Substitutions in an antibody Fv against a Klebsiella DUF4222 protein

The target was a DUF4222 domain-containing protein from Klebsiella: MFKLIQRGQLFADCHGWLVLIHSCDTRTVRYWRQGRINTTSIDRFNNDFEPLSHEEAQQIKADLEQSEHIKKLRSQRAA

The starting Fv, numbered sequentially along each chain, was: VH: QVQLKESGPGILQPSQTLSLTCSFSGFSLFPDGIGLSWIRQPSGKGLEWLAHIDYDDEKDYNPSLKSRLKISKDTSNNQVFLKITSVDTADTATYYCVQDQGQYWGQGTSVTVSS VL: DIVLTQSPGSLAVSLGQRATISCRASESLDLAGMNLLHWYQQKPGQPPKLLIYRASRRASGIPDRFSGSGSRTDFTLTINPVEADDVATYYCQQADDAPDTFGAGTKLEIK

Modelled complex:
Amino acid sequence: MFKLIQRGQLFADCHGWLVLIHSCDTRTVRYWRQGRINTTSIDRFNNDFEPLSHEEAQQIKADLEQSEHIKKLRSQRAA
Amino acid sequence: QVQLKESGPGILQPSQTLSLTCSFSGFSLFPDGIGLSWIRQPSGKGLEWLAHIDYDDEKDYNPSLKSRLKISKDTSNNQVFLKITSVDTADTATYYCVQDQGQYWGQGTSVTVSS
Amino acid sequence: DIVLTQSPGSLAVSLGQRATISCRASESLDLAGMNLLHWYQQKPGQPPKLLIYRASRRASGIPDRFSGSGSRTDFTLTINPVEADDVATYYCQQADDAPDTFGAGTKLEIK
């Protein structure tokens, strides 16, 4: 896998907030979260952020207004 | 119910350090996942973004001013701070504290750097 | 830095008519179908007030006579019908790439 982090990919941060990748260079990741673009190191990003599944990503990209926190997407199926 | 309020020195002289405080209520940075920006506006002129701090302490600065800016927060007291070193008359403006996405702005604090 | 060019610089519109304000970005503001362009209204002595976020979404409490449209580099704020309370300066803002930048503003007056 040549790139783990690409523009338009969806992640969640370690507190469950939805993250949309803006861009990634050799040292940093820029991402959209809660209406704001942030920048963090690739090391921190790899440690603290998790990718969404393909199905989750497709659902969210169809309607970004409904899901800004991954917990809403997942918790409807919680035991 | 969400409120932001800026405070600052009002008047400074050139070369001093401008210290600004944003005190807020009606939300919290951490549990709500919210960050804040500082934006300034000289009288009769446009808006200039200065800096941002997010709930997890990620920070970003306007590159043209980065060497003079420091943003920080005190989460337990619901405050965000901005310092601008080596001020000049070009730093005369109204300074605003703004919640992410721009929905809530403070009323602004006027700062004049007099020669 | 992304440059936002607003036009016109000022306009005068009769009560009940339509006002149209343009904002053009020097680079695309599209991020996965979101266009990170916002519109604000500012009256003298007041902070800016958010009208439209992400090009087309009305902020809370904003009447539907304010609407936004456009994508990538070309964006429009429409006020229809114009009311006396709409006398203000209007700014576009991009939040796609740091530093955040604003247009120079468009002053709306009642004719």

All structures and binding effects described here were predicted, and none was measured.

Trial 1, light-chain D100E in CDR-L3, was expected to leave binding about the same. Aspartate and glutamate both formed a salt bridge with target Arg36, and the longer glutamate added packing against it without evident benefit. The starting design remained the baseline.

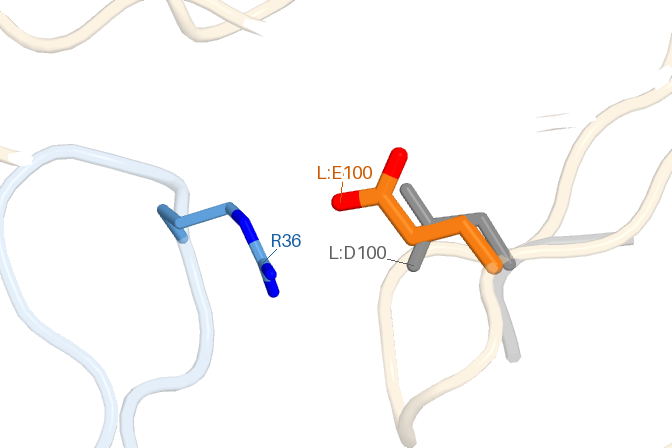
Light-chain D100E is shown with target Arg36, with the old side chain in gray, the new one in orange and the target in blue. Only one of the repeated predictions is pictured each time, with dashes for its possible hydrogen bonds; only those that persist from model to model count as bonds in the text.

Trial 2, light-chain A98L in CDR-L3, was expected to give a stronger binder. Alanine had only grazed target Arg30, whereas leucine packed against target Ile37 and made a backbone hydrogen bond to Arg30. Heavy-chain Asp60 also gained hydrogen bonds and packing with target Thr39. The larger nonpolar side chain probably covered surface that alanine could not reach. This design became the baseline.

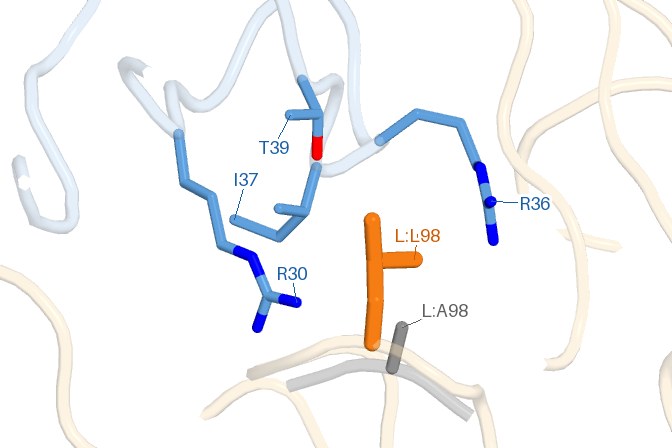
Light-chain A98L is shown with target Arg30, Arg36, Ile37 and Thr39.

In trial 3, heavy-chain Y55H in CDR-H2 was expected to make a much weaker binder. Tyrosine had hydrogen-bonded to target Asp13 and lain against target His15, Trp17 and Arg33. Histidine kept only marginal contact, suggesting that its smaller ring could not span this patch.

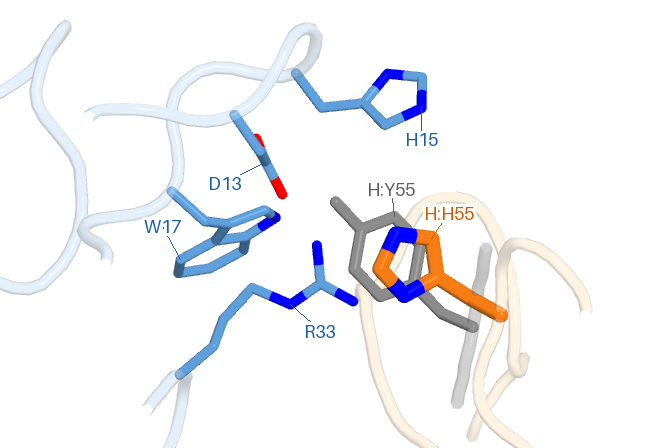
Heavy-chain Y55H is shown with target Asp13, His15, Trp17 and Arg33.

Trial 4 combined heavy-chain I34L+G102P with light-chain D96Y+D100E, and the result was expected to be a stronger binder. In CDR-L3, Tyr96 kept the backbone hydrogen bond to target His22, packed against that residue and hydrogen-bonded to target Arg7. Light-chain Glu100 preserved the salt bridge to target Arg36, while heavy-chain Leu34 and Pro102 hardly met the target. Nearby, heavy-chain Gly33 and Gln99 gained backbone hydrogen bonds, although heavy-chain Asp56 lost its salt bridge to target Arg33. The tyrosine offered a plausible explanation, but its effect was not isolated. All four substitutions entered the baseline.

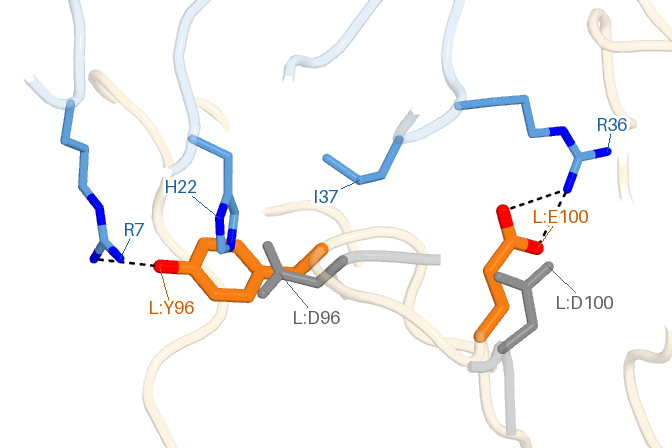
Light-chain D96Y+D100E is shown with target Arg7, His22, Arg36 and Ile37.

Trial 5, heavy-chain G33T+S37R with light-chain R57K+L98F, was expected to yield a much weaker binder. The complex could not be modelled reliably, so no new contacts could explain the result. In the baseline, heavy-chain Gly33 had made backbone hydrogen bonds to target Arg33 and Gln34, and heavy-chain Ser37 had sat near target Arg36. Light-chain Arg57 had paired with target Glu65, and light-chain Leu98 had rested on target Ile37. Added bulk or a positive charge beside Arg36 may have disrupted this arrangement.

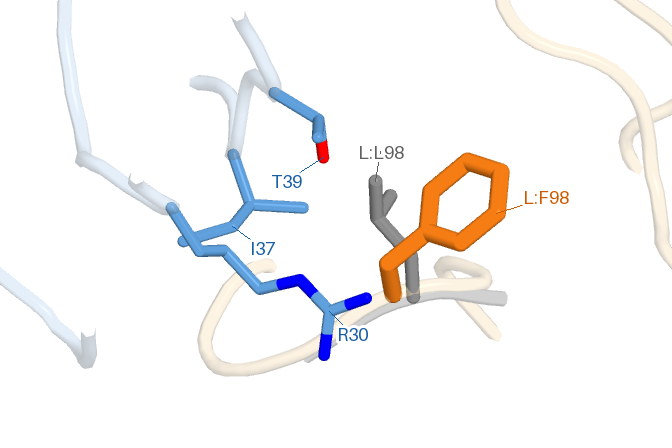
Light-chain L98F is shown with target Arg30, Ile37 and Thr39.

A weaker binder was expected from trial 6, heavy-chain L34V+Y55I+V98L with light-chain R57M. Heavy-chain Ile55 retained packing with target His15 but lost the tyrosine's hydrogen bonds and its packing with target Trp17 and Arg33. In CDR-L2, the uncharged Met57 gave up the salt bridge to target Glu65. Heavy-chain positions 34 and 98 had little contact before or after, so the losses at the other two sites seemed the likelier causes.

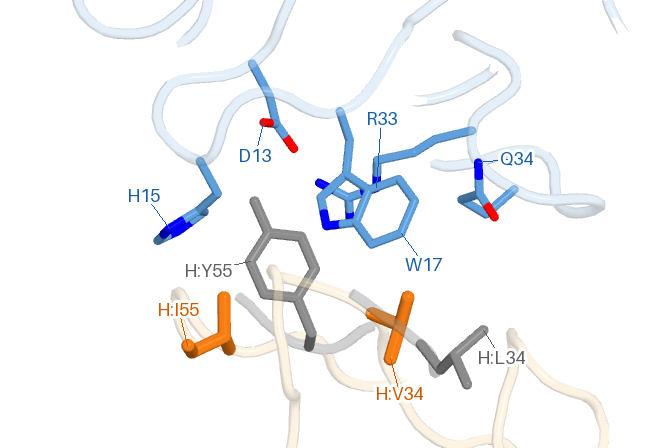
Heavy-chain L34V+Y55I is shown with target Asp13, His15, Trp17, Arg33 and Gln34.

Trial 7 introduced heavy-chain D54E in CDR-H2, and the variant was expected to be a much weaker binder. Glutamate kept both the salt bridge to target Arg33 and the contacts with target Asn38. However, the adjacent heavy-chain Tyr55 lost its hydrogen bonds to target Asp13 and His15 and its packing with target Trp17. One extra methylene apparently preserved the local pairing at the cost of displacing the neighbor.

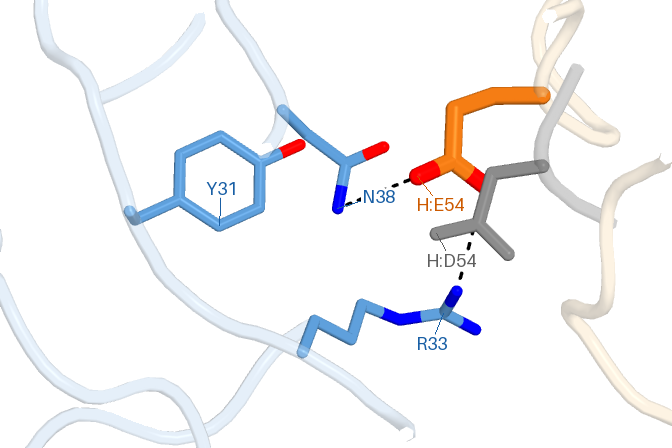
Heavy-chain D54E is shown with target Tyr31, Arg33 and Asn38.

Trial 8, light-chain L31D in CDR-L1, was expected to produce a far weaker binder. Leucine had nestled among target Arg7, Leu20, His22 and Trp32. Aspartate formed a salt bridge with Arg7 and still touched Trp32, but lost Leu20 and His22. The Fv shifted on the target, and heavy-chain Asp54 lost its salt bridge to target Arg33. A new ion pair seemingly could not replace nonpolar packing here.

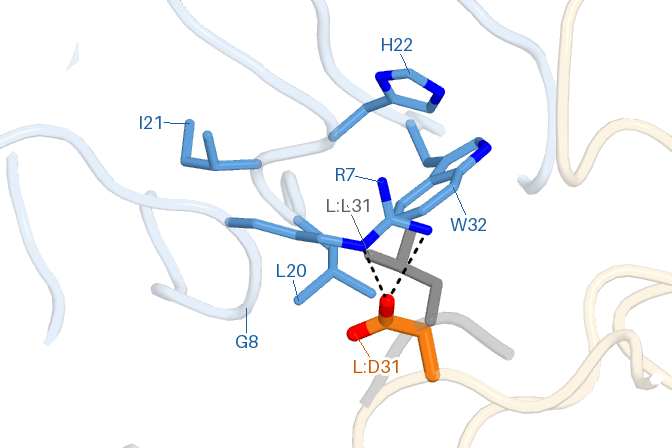
Light-chain L31D is shown with target Arg7, Leu20, His22 and Trp32.

In trial 9, heavy-chain V98D in CDR-H3 left expected binding essentially unchanged. Valine had only brushed target Arg36, and aspartate formed a salt bridge with it. That arginine was already paired with heavy-chain Asp100 and light-chain Glu100, so another carboxylate may have had little to add. The substitution was not carried forward.

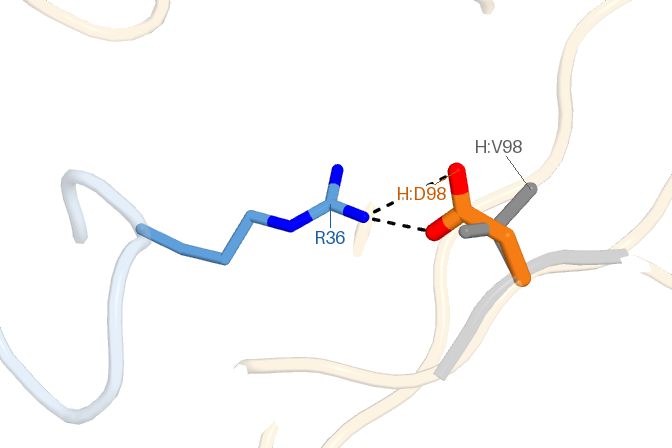
Heavy-chain V98D is shown with target Arg36.

Trial 10 joined heavy-chain V98I to light-chain A32R+Y53V+Y96G and was expected to give a weaker binder. Light-chain Arg32 kept the alanine's contact with target Leu20 and also reached target Leu10 and the Gly8 backbone. Light-chain Gly96 kept its backbone hydrogen bond but lost the tyrosine's side-chain contacts with target Arg7 and His22. The other two positions made little contact in either form. Removing the ring may have outweighed the arginine's gains, although the effects were not separated.

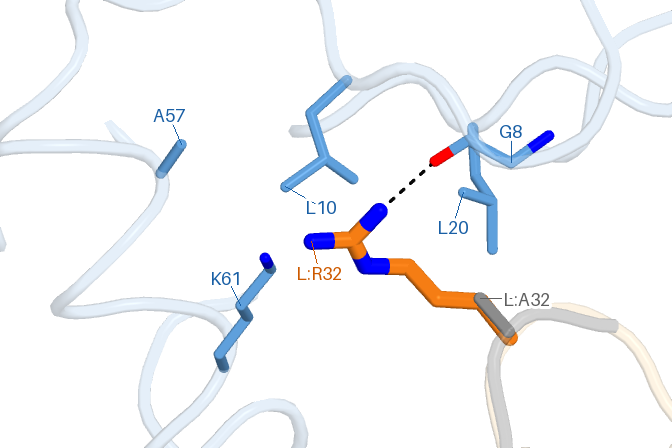
Light-chain A32R is shown with target Gly8, Leu10, Leu20, Ala57 and Lys61.

The design in trial 11, heavy-chain Y55K+D60T+D100N with light-chain D97L, was expected to be a much weaker binder. On the heavy chain, Lys55 kept only packing with target His15, Thr60 lost the hydrogen bonds to target Thr39, and Asn100 lost the salt bridge to target Arg36. Light-chain Leu97 still met target His22 but could not pair with target Arg30. Removing three acids and adding a lysine probably suited this arginine-rich surface poorly.

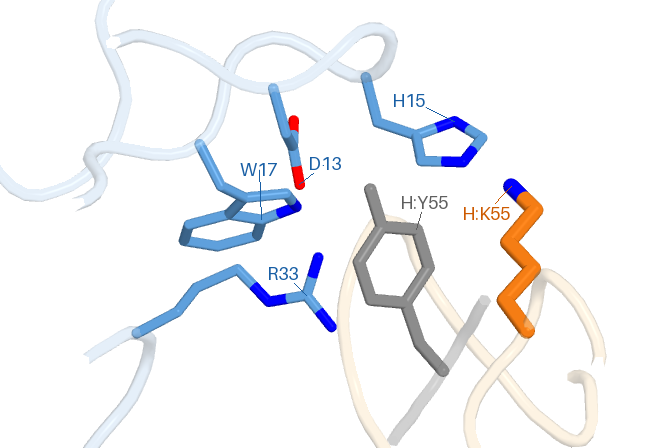
Heavy-chain Y55K is shown with target Asp13, His15, Trp17 and Arg33.

Trial 12, the light-chain framework substitution Y53F, was expected to bind about as well as the baseline. Tyrosine had only skimmed target Glu65, and phenylalanine made no consistent contact, suggesting that the hydroxyl contributed little. The baseline was retained.

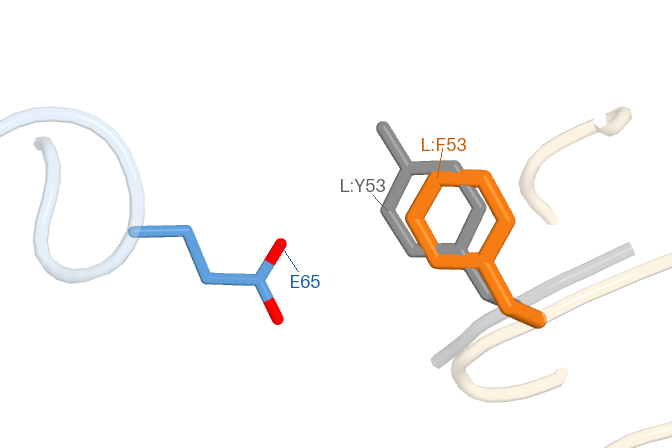
Light-chain Y53F is shown with target Glu65.

For trial 13, heavy-chain D32M+Y55M with light-chain A95R+Y96S, the expectation was a much weaker binder. Heavy-chain Met32 lost a backbone hydrogen bond to target Gln34, and heavy-chain Met55 packed only against target His15. Light-chain Ser96 retained just the backbone bond to target His22, while light-chain Arg95 replaced a marginal contact with a positive charge near target Arg36. Both lost contacts and repulsion could have contributed.

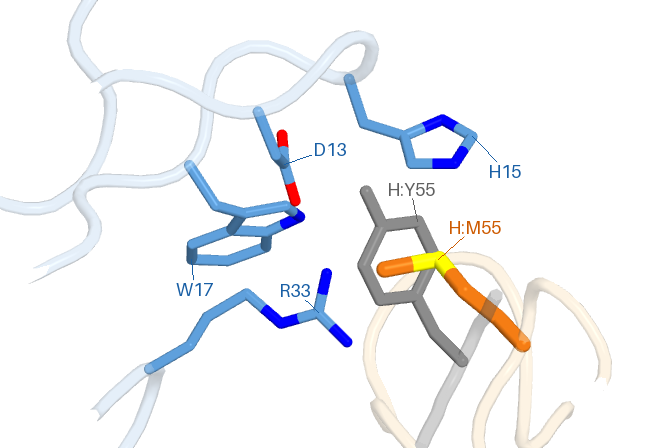
Heavy-chain Y55M is shown with target Asp13, His15, Trp17 and Arg33.

Trial 14, heavy-chain D100T in CDR-H3, was expected to make a weaker binder. Aspartate had packed against target Arg36 and formed a salt bridge with it, whereas threonine offered only a hydrogen bond. Heavy-chain Asp54 picked up a salt bridge to that arginine, but the rearrangement apparently did not compensate for the missing charge.

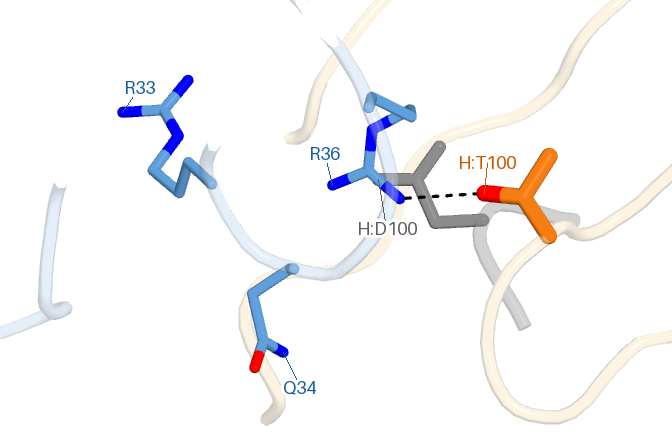
Heavy-chain D100T is shown with target Arg33, Gln34 and Arg36.

With heavy-chain D54Y in trial 15, a much weaker binder was expected. Tyrosine packed against target Arg33 and hydrogen-bonded to its backbone, but lacked the aspartate's salt bridge and its contacts with target Asn38. Heavy-chain Tyr55 also lost its packing with that arginine. Together with D54E, this suggested that the site needed both a negative charge and a short side chain.

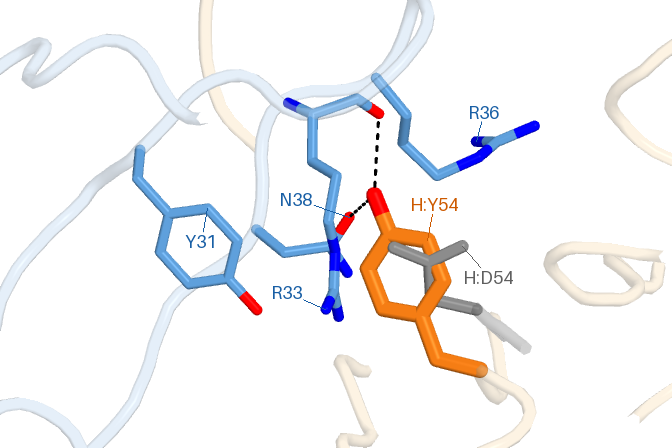
Heavy-chain D54Y is shown with target Tyr31, Arg33, Arg36 and Asn38.

The best design was that of trial 4, carrying heavy-chain I34L+G102P and light-chain D96Y+A98L+D100E. It was expected to be a much stronger binder than the starting Fv, and its interface was modelled with moderate confidence. Its sequence was: VH: QVQLKESGPGILQPSQTLSLTCSFSGFSLFPDGLGLSWIRQPSGKGLEWLAHIDYDDEKDYNPSLKSRLKISKDTSNNQVFLKITSVDTADTATYYCVQDQPQYWGQGTSVTVSS VL: DIVLTQSPGSLAVSLGQRATISCRASESLDLAGMNLLHWYQQKPGQPPKLLIYRASRRASGIPDRFSGSGSRTDFTLTINPVEADDVATYYCQQAYDLPETFGAGTKLEIK

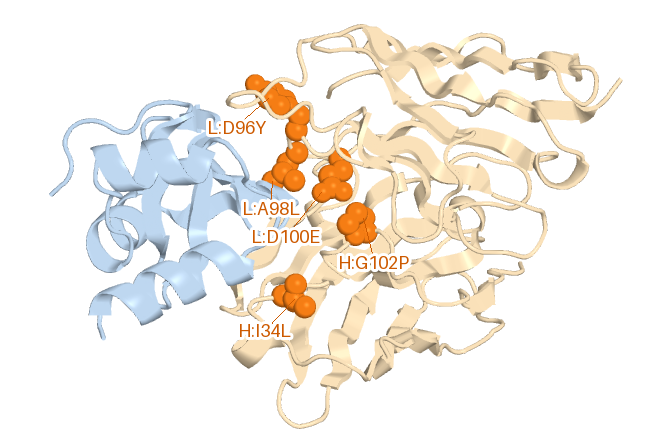
The final complex is shown with the target in pale blue, the binder in pale orange and the side chains that differ from the start as orange spheres.

Overall, the predictions favored acidic side chains facing the target's arginines: a short aspartate at heavy-chain 54 for Arg33, and aspartate at heavy-chain 100 with either acid at light-chain 100 for Arg36. They also favored heavy-chain Tyr55 across target Asp13, His15, Trp17 and Arg33, light-chain Leu31 against target Leu20 and Trp32, and light-chain Leu98 against target Ile37. Support was less direct for light-chain Tyr96, Asp97 and Arg57 and for heavy-chain Gly33 and Asp60, which changed only in combinations. The predictions argued against enlarging heavy-chain Asp54, replacing heavy-chain Tyr55, removing the charge of heavy-chain Asp100 or putting an acid at light-chain 31, and more tentatively against positive charge near target Arg36. An added salt bridge did not by itself improve predicted binding.